# Designing a nanobody against a rhodanese domain-containing protein

The target is a eukaryotic rhodanese domain-containing protein.

Target sequence: MPPESKISAHLHSVRETIVRLDPKDAHRATQSSSSTFLIDTRPASFREKEGFIPGALIIERNVLEWRLDPTSPDSIDEARRSHFTPIVFCNEGYASTLAVQSLNSLGVKTATDLKGGFRGWKAAGLLVTISDQPKP

Starting nanobody, numbered sequentially rather than by an antibody scheme: QVQLQESGGGLVQSGGSLRLSCAASRNIISILNMGWYRQAPGNQRELVASIYIDGPTDYVDSVKGRFTISRDIAENTVYLQMNSLNPEDTAVYYCKGLRYTRDGIKAYWGKGTQVTVSS

Predicted structure:
Amino acid sequence: MPPESKISAHLHSVRETIVRLDPKDAHRATQSSSSTFLIDTRPASFREKEGFIPGALIIERNVLEWRLDPTSPDSIDEARRSHFTPIVFCNEGYASTLAVQSLNSLGVKTATDLKGGFRGWKAAGLLVTISDQPKP
Amino acid sequence: QVQLQESGGGLVQSGGSLRLSCAASRNIISILNMGWYRQAPGNQRELVASIYIDGPTDYVDSVKGRFTISRDIAENTVYLQMNSLNPEDTAVYYCKGLRYTRDGIKAYWGKGTQVTVSS
């Protein structure tokens, strides 16, 4: 096994402190509560090339904290709901781990990430779609 | 807080069977999505089987037909019946519970139990 980079060690450490959901658990979580949302943080090019998860909210990584912090004037309406529970994902589940850490530090303690990201979701056989106009 | 404790691991010959148990410290099995995970040396922890609050079960392909997850709500325990074991099943087995609450999703992990399958 090659020597572990600092970023890999950091990801392992963060993952011990956050909740990560396997794809089928994440899917069931969205079915269990209207305040639980998958959050697609990927650039639009990834959705165009590989598809997207129907019903996921699209909030790219660069603006994520501003959109999900309910005290921000730029926050989305869903983030202001009681019991808002974001499940954030990237393509393979690396950047989303850091995003959850960042959201937790802002008091969004309900944030979780999707283990394996979009590709893990698709590999689990869960519904994906390819369209010209995914819901933002 | 919820504590999960696995038991039933041990050494078994190839082709043999073991039954793992996961007991919860509170009467909460009926409100948890439960799963068994395993971790072999040098590998990441991987999902093996799940049983959901509403009863459905799911398995990874490598164990389908050999492993059965079940629960006894009255005994507050989840089980993994492992048949036709082979050396590749050797790992530390962990149970995990997920609770969906109004304040988020909480995960509970057991401490793990060792399963060793000799050839």

All structures and binding changes here come from computational prediction, not from experiment.

## The CDR3 and CDR2 loops

What happens when CDR3 receives both p.Tyr100Arg and p.Asp103His? The binder's Tyr100 hydrogen-bonds to the backbone of target Asp25 and rests against Ala29 and Ser32, while its Asp103 hydrogen-bonds to target His83. The mutant ranks worse than the starting design and cannot be placed reliably. Arginine may be unwelcome near the target's Arg28, but either mutation could be responsible.

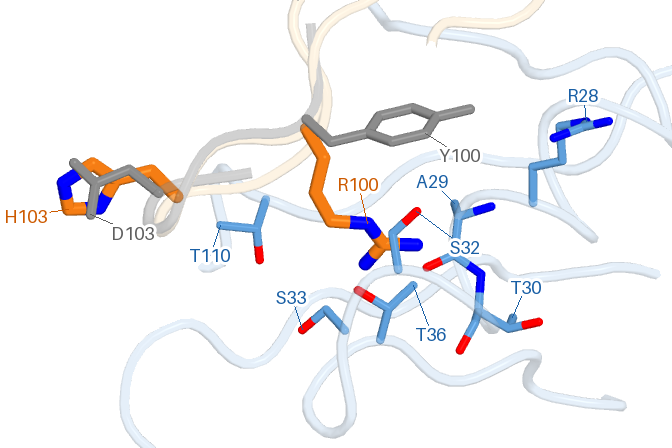
The p.Tyr100Arg and p.Asp103His mutant is overlaid on the earlier pose near target Arg28, Ala29 and Ser32, with old side chains gray, new ones orange and target residues blue. Throughout, dashed lines are the polar contacts of just the one model drawn; some don't hold up in repeat predictions, and the text doesn't count them.

How does p.Asp58Glu fare? In CDR2, Asp58 lies against the target's Lys24 and forms a salt bridge with it. The mutant is a poorer predicted binder, with an uncertain pose. Since the charge is unchanged, the salt bridge may depend on aspartate's shorter reach.

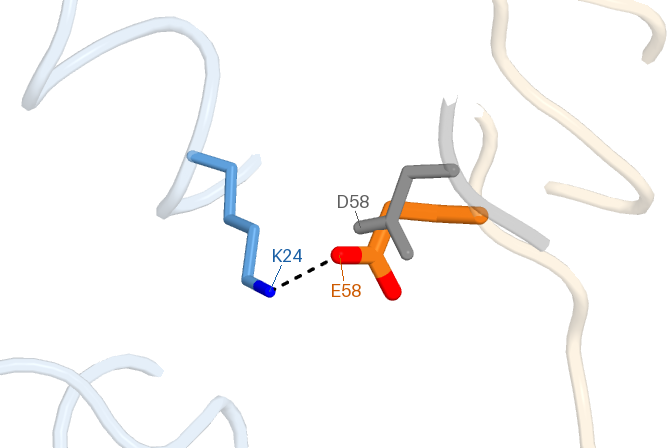
The p.Asp58Glu site is shown with target Lys24.

What about p.Tyr52Glu, also in CDR2? The binder's Tyr52 leans on the target's Arg28. This mutation is predicted to diminish binding sharply, and no dependable pose emerges. An acid beside an arginine sounds attractive, but it gives up the broad aromatic surface and may be repelled by target Asp25.

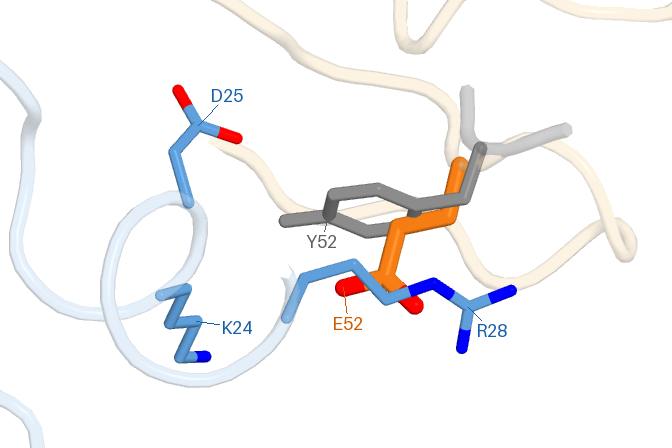
The p.Tyr52Glu site is shown with target Lys24, Asp25 and Arg28.

## CDR1 and the target helix

What does p.Asn33Met do? The binder's Asn33 has no lasting contact with the target. The mutant ranks better and becomes the best design so far. Met33 itself only grazes target Asp25, but the interface shifts: binder Leu32 settles against target Arg28 and Ala29, and Tyr52 gains a hydrogen bond to Asp25. Hydrogen bonds from binder Arg45, Lys96 and Tyr100 to target Lys115, Arg20 and Asp25, respectively, disappear. The benefit seems to come from a closer fit against the helix carrying Asp25 and Arg28.

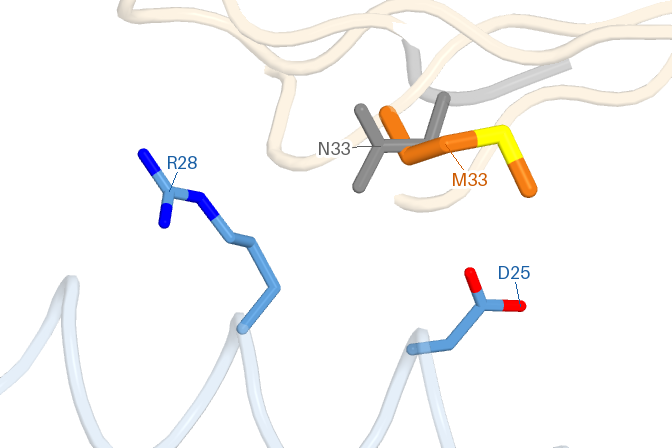
The p.Asn33Met site is shown with target Asp25 and Arg28.

## The tip of CDR3 and position 52

With Met33 in place, what is the effect of p.Asp103Glu? The binder's Asp103 now just brushes target Lys109 and Thr110. Predicted binding falls, and the pose becomes unreliable. Such faint contacts do not explain the loss.

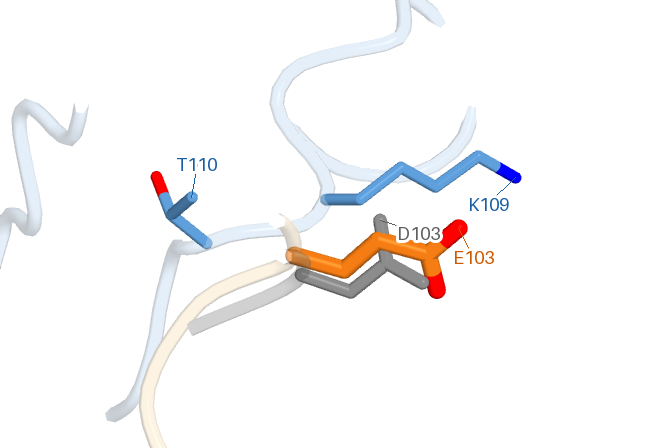
The p.Asp103Glu site is shown with target Lys109 and Thr110.

And next door, p.Arg102Lys? The binder's Arg102 makes only glancing contact with target His83 and Thr110. The mutant ranks about the same, so Arg102 stays. Lys102 still skims Thr110, suggesting that either long, positive side chain serves at this edge.

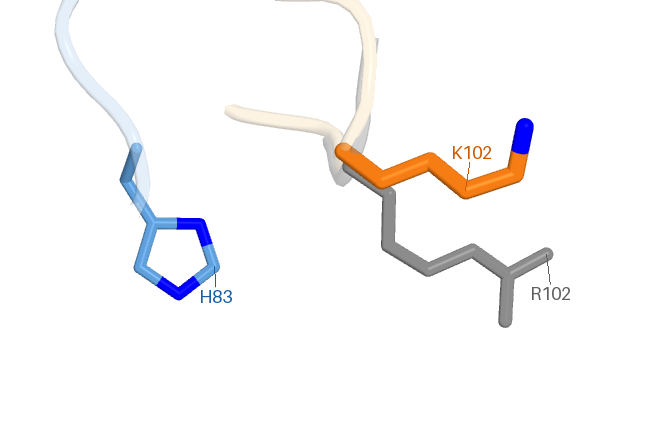
The p.Arg102Lys site is shown with target His83.

How does the interface respond to p.Tyr52Lys? The binder's Tyr52 now lies against target Asp25 and Arg28 and hydrogen-bonds to the former. The mutant is a far poorer predicted binder, with no trustworthy placement. Both charges have now done badly here, which points to the missing tyrosine as the likelier cause.

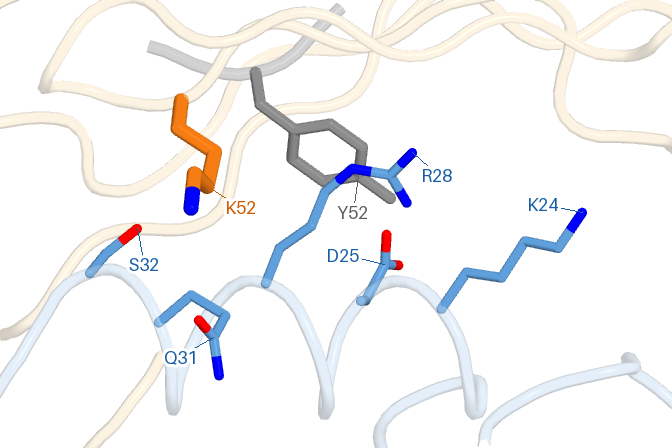
The p.Tyr52Lys site is shown with target Lys24, Asp25 and Arg28.

What follows from p.Gly104Lys in CDR3? The binder's Gly104 sits in light contact with target Thr85 and Thr110. The mutant ranks far worse, and its position on the target is unresolved. Glycine may permit a tight turn or a close approach that a long side chain prevents.

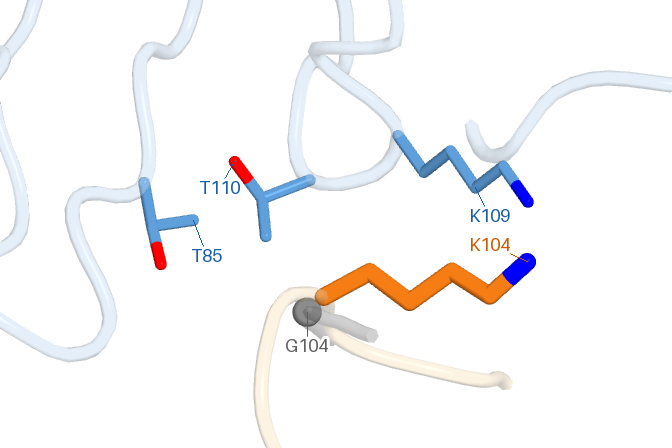
The p.Gly104Lys mutant is overlaid on the earlier pose near target Thr85, Lys109 and Thr110.

## Where the loops meet the helix

What if p.Leu32Tyr and p.Tyr52Leu are made together? The binder's Leu32 covers target Arg28 and Ala29, while Tyr52 engages Asp25 and Arg28. The pair is predicted to diminish binding greatly, leaving the pose in doubt. Leu52 cannot supply tyrosine's hydrogen bond and Tyr32 may crowd the helix, though their effects cannot be separated.

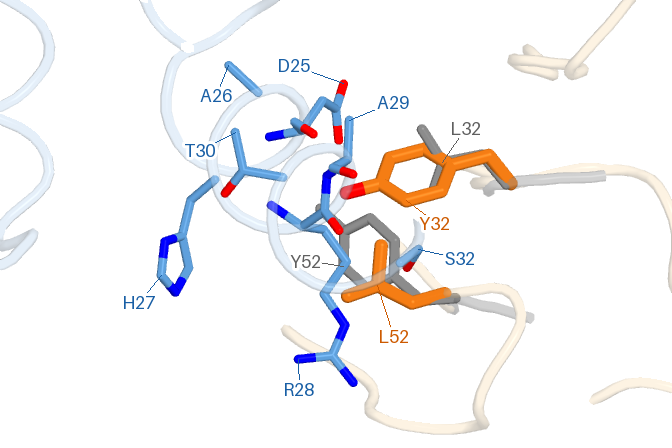
The p.Leu32Tyr and p.Tyr52Leu mutant is overlaid on the earlier pose near target Asp25, Arg28 and Ala29.

How does p.Tyr52Gln compare? It replaces the same ring and hydroxyl that meet target Asp25 and Arg28. This mutant ranks far worse and finds no convincing pose. Glutamine is neutral and can donate a hydrogen bond, so those properties alone appear insufficient without tyrosine's size and shape.

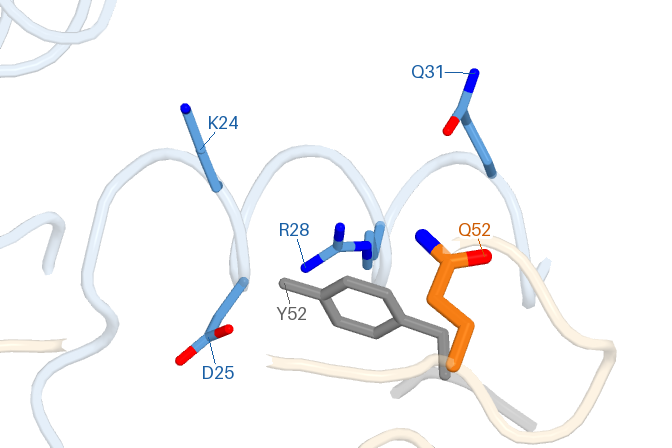
The p.Tyr52Gln site is shown with target Lys24, Asp25 and Arg28.

What comes of combining p.Ile53Asp with p.Tyr100Phe? The binder's Ile53 has no consistent target contact, while Tyr100 now touches target Ser33 and hydrogen-bonds to Thr36. The mutant is a much better predicted binder, and both mutations join the best design so far. Asp53 lightly touches target Arg28 and Ser32, and Phe100 nestles against Ala29, Ser32 and Ser33. Extra negative charge may suit Arg28, and the ring may sit better without its hydroxyl, but neither mutation is tested alone.

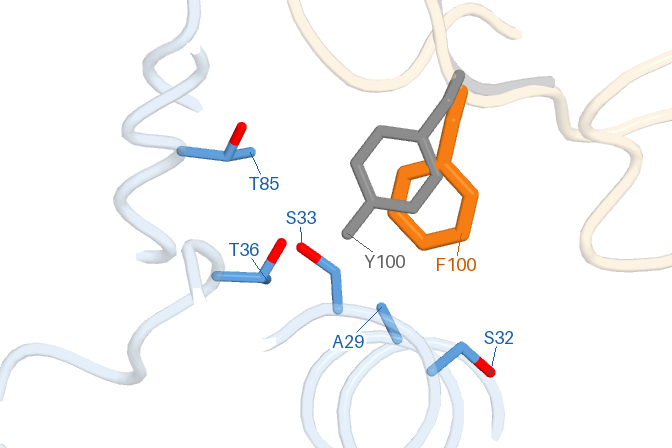
The p.Tyr100Phe site is shown with target Ala29, Ser32, Ser33 and Thr36.

## Around the target's Arg28

What do p.Pro56Glu and p.Asp103Gly do together? The binder's Pro56 grazes target Arg28, and Asp103 grazes Lys109 and Thr110. The mutant ranks far worse. Glu56 does form a salt bridge with Arg28, while Gly103 only skims Thr110. Binder Met33, Lys96 and Arg102 gain contacts with target Arg28, Arg20 and His83, respectively, but Leu32 leaves the helix and Tyr52 loses its hydrogen bond to Asp25. Whichever mutation drives this shift, the new contacts apparently cannot replace the earlier fit.

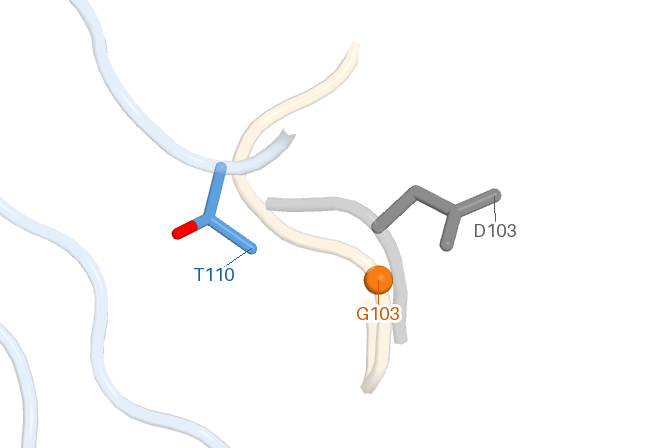
The p.Asp103Gly site is shown with target Thr110.

What is the result of p.Asp54Asn? The binder's Asp54 forms a salt bridge with target Arg28. The mutation is predicted to boost binding and is kept in the best design so far. Asn54 both hydrogen-bonds to Arg28 and rests against it, although Phe100 loses contact with target Ser32. With Asp53 next door, a neutral amide may hold the arginine while avoiding repulsion between adjacent acids.

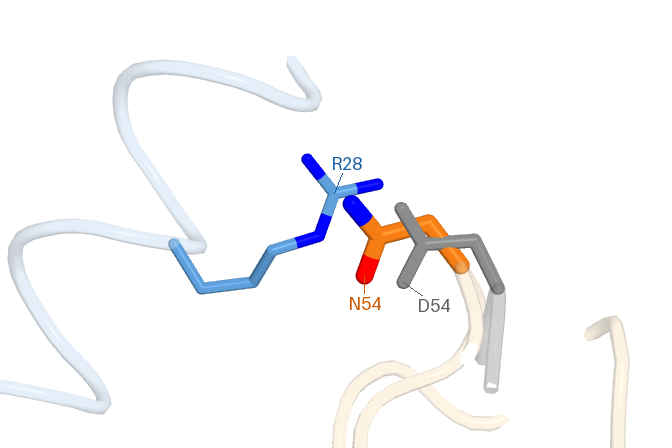
The p.Asp54Asn site is shown with target Arg28.

In this setting, how does p.Tyr52Met perform? Tyr52 still lies against target Asp25 and Arg28, hydrogen-bonding to Asp25. The mutant is a poorer predicted binder. Met52 spreads across target Lys24, Asp25 and Arg28 but lacks that hydrogen bond. The binder's Asn54 also loses its hydrogen bond to Arg28, and Asp58 its close packing with Lys24. Methionine seems to replace some of the ring's surface without supporting the polar contacts around it.

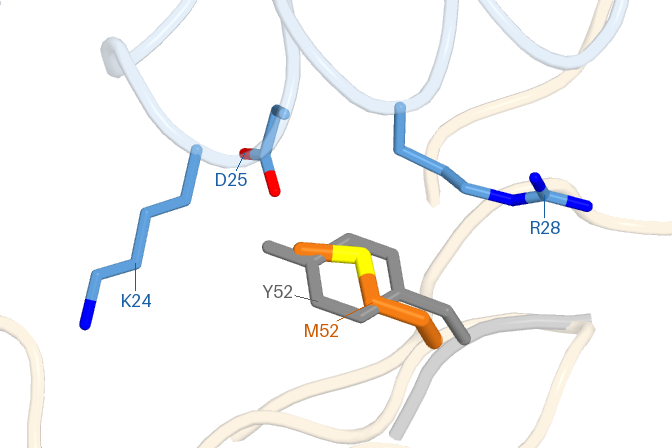
The p.Tyr52Met site is shown with target Lys24, Asp25 and Arg28.

What does p.Met33Asp bring? The binder's Met33 by now sits snugly against target Asp25. The mutant ranks far worse and has no reliable pose. Aspartate probably both sacrifices that packing and repels the target's acid.

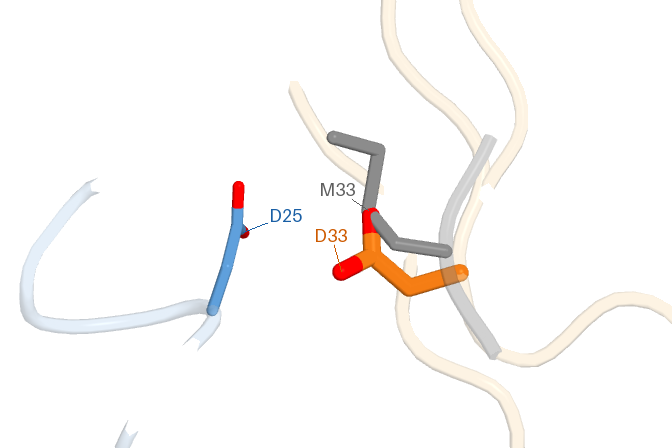
The p.Met33Asp mutant is overlaid on the earlier pose near target Asp25.

## What this target wants from a binder

The best design overall carries p.Asn33Met, p.Ile53Asp, p.Asp54Asn and p.Tyr100Phe. It is a far better predicted binder than the starting nanobody, and its interface is modelled with confidence.

Final sequence: QVQLQESGGGLVQSGGSLRLSCAASRNIISILMMGWYRQAPGNQRELVASIYDNGPTDYVDSVKGRFTISRDIAENTVYLQMNSLNPEDTAVYYCKGLRFTRDGIKAYWGKGTQVTVSS

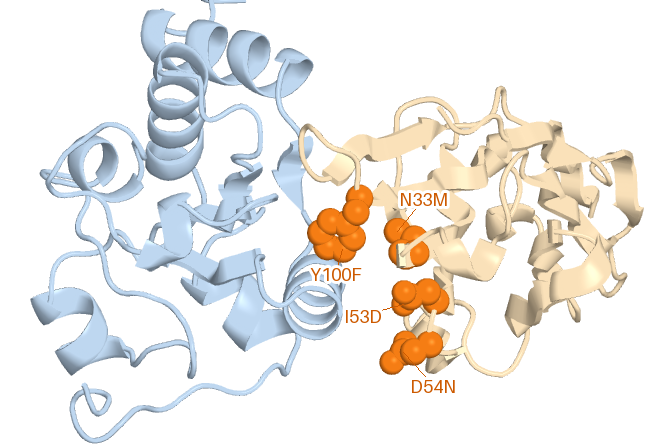
The final complex is shown with the target pale blue, the binder pale orange and the side chains that differ from the start as orange spheres.

The predictions favor a close fit along the target's helix from Lys24 to Ser32. On the binder, that means Tyr52, whose ring and hydroxyl engage Asp25 and Arg28, supported by nonpolar Leu32 and Met33 and an aromatic Phe100 over target Ala29 and Ser33. Target Arg28 is well served by an acid beside an amide: Asp53 forms a salt bridge with it in the final model, and Asn54 adds a hydrogen bond. Target Lys24 pairs best with the short acid Asp58.

Other binder contacts persist but are never varied: framework Tyr37 hydrogen-bonds to target Asp22, Leu98 covers Leu21 and Asp25, and Ile105 covers Leu21 and Thr85.

In the binder, the predictions allow arginine or lysine at 102. They argue against replacing Tyr52, putting an acid at 33, lengthening Asp58 or Asp103, or swapping Gly104 for something as large as lysine. They also give no reason to accept an extra salt bridge at the cost of the fit against the helix.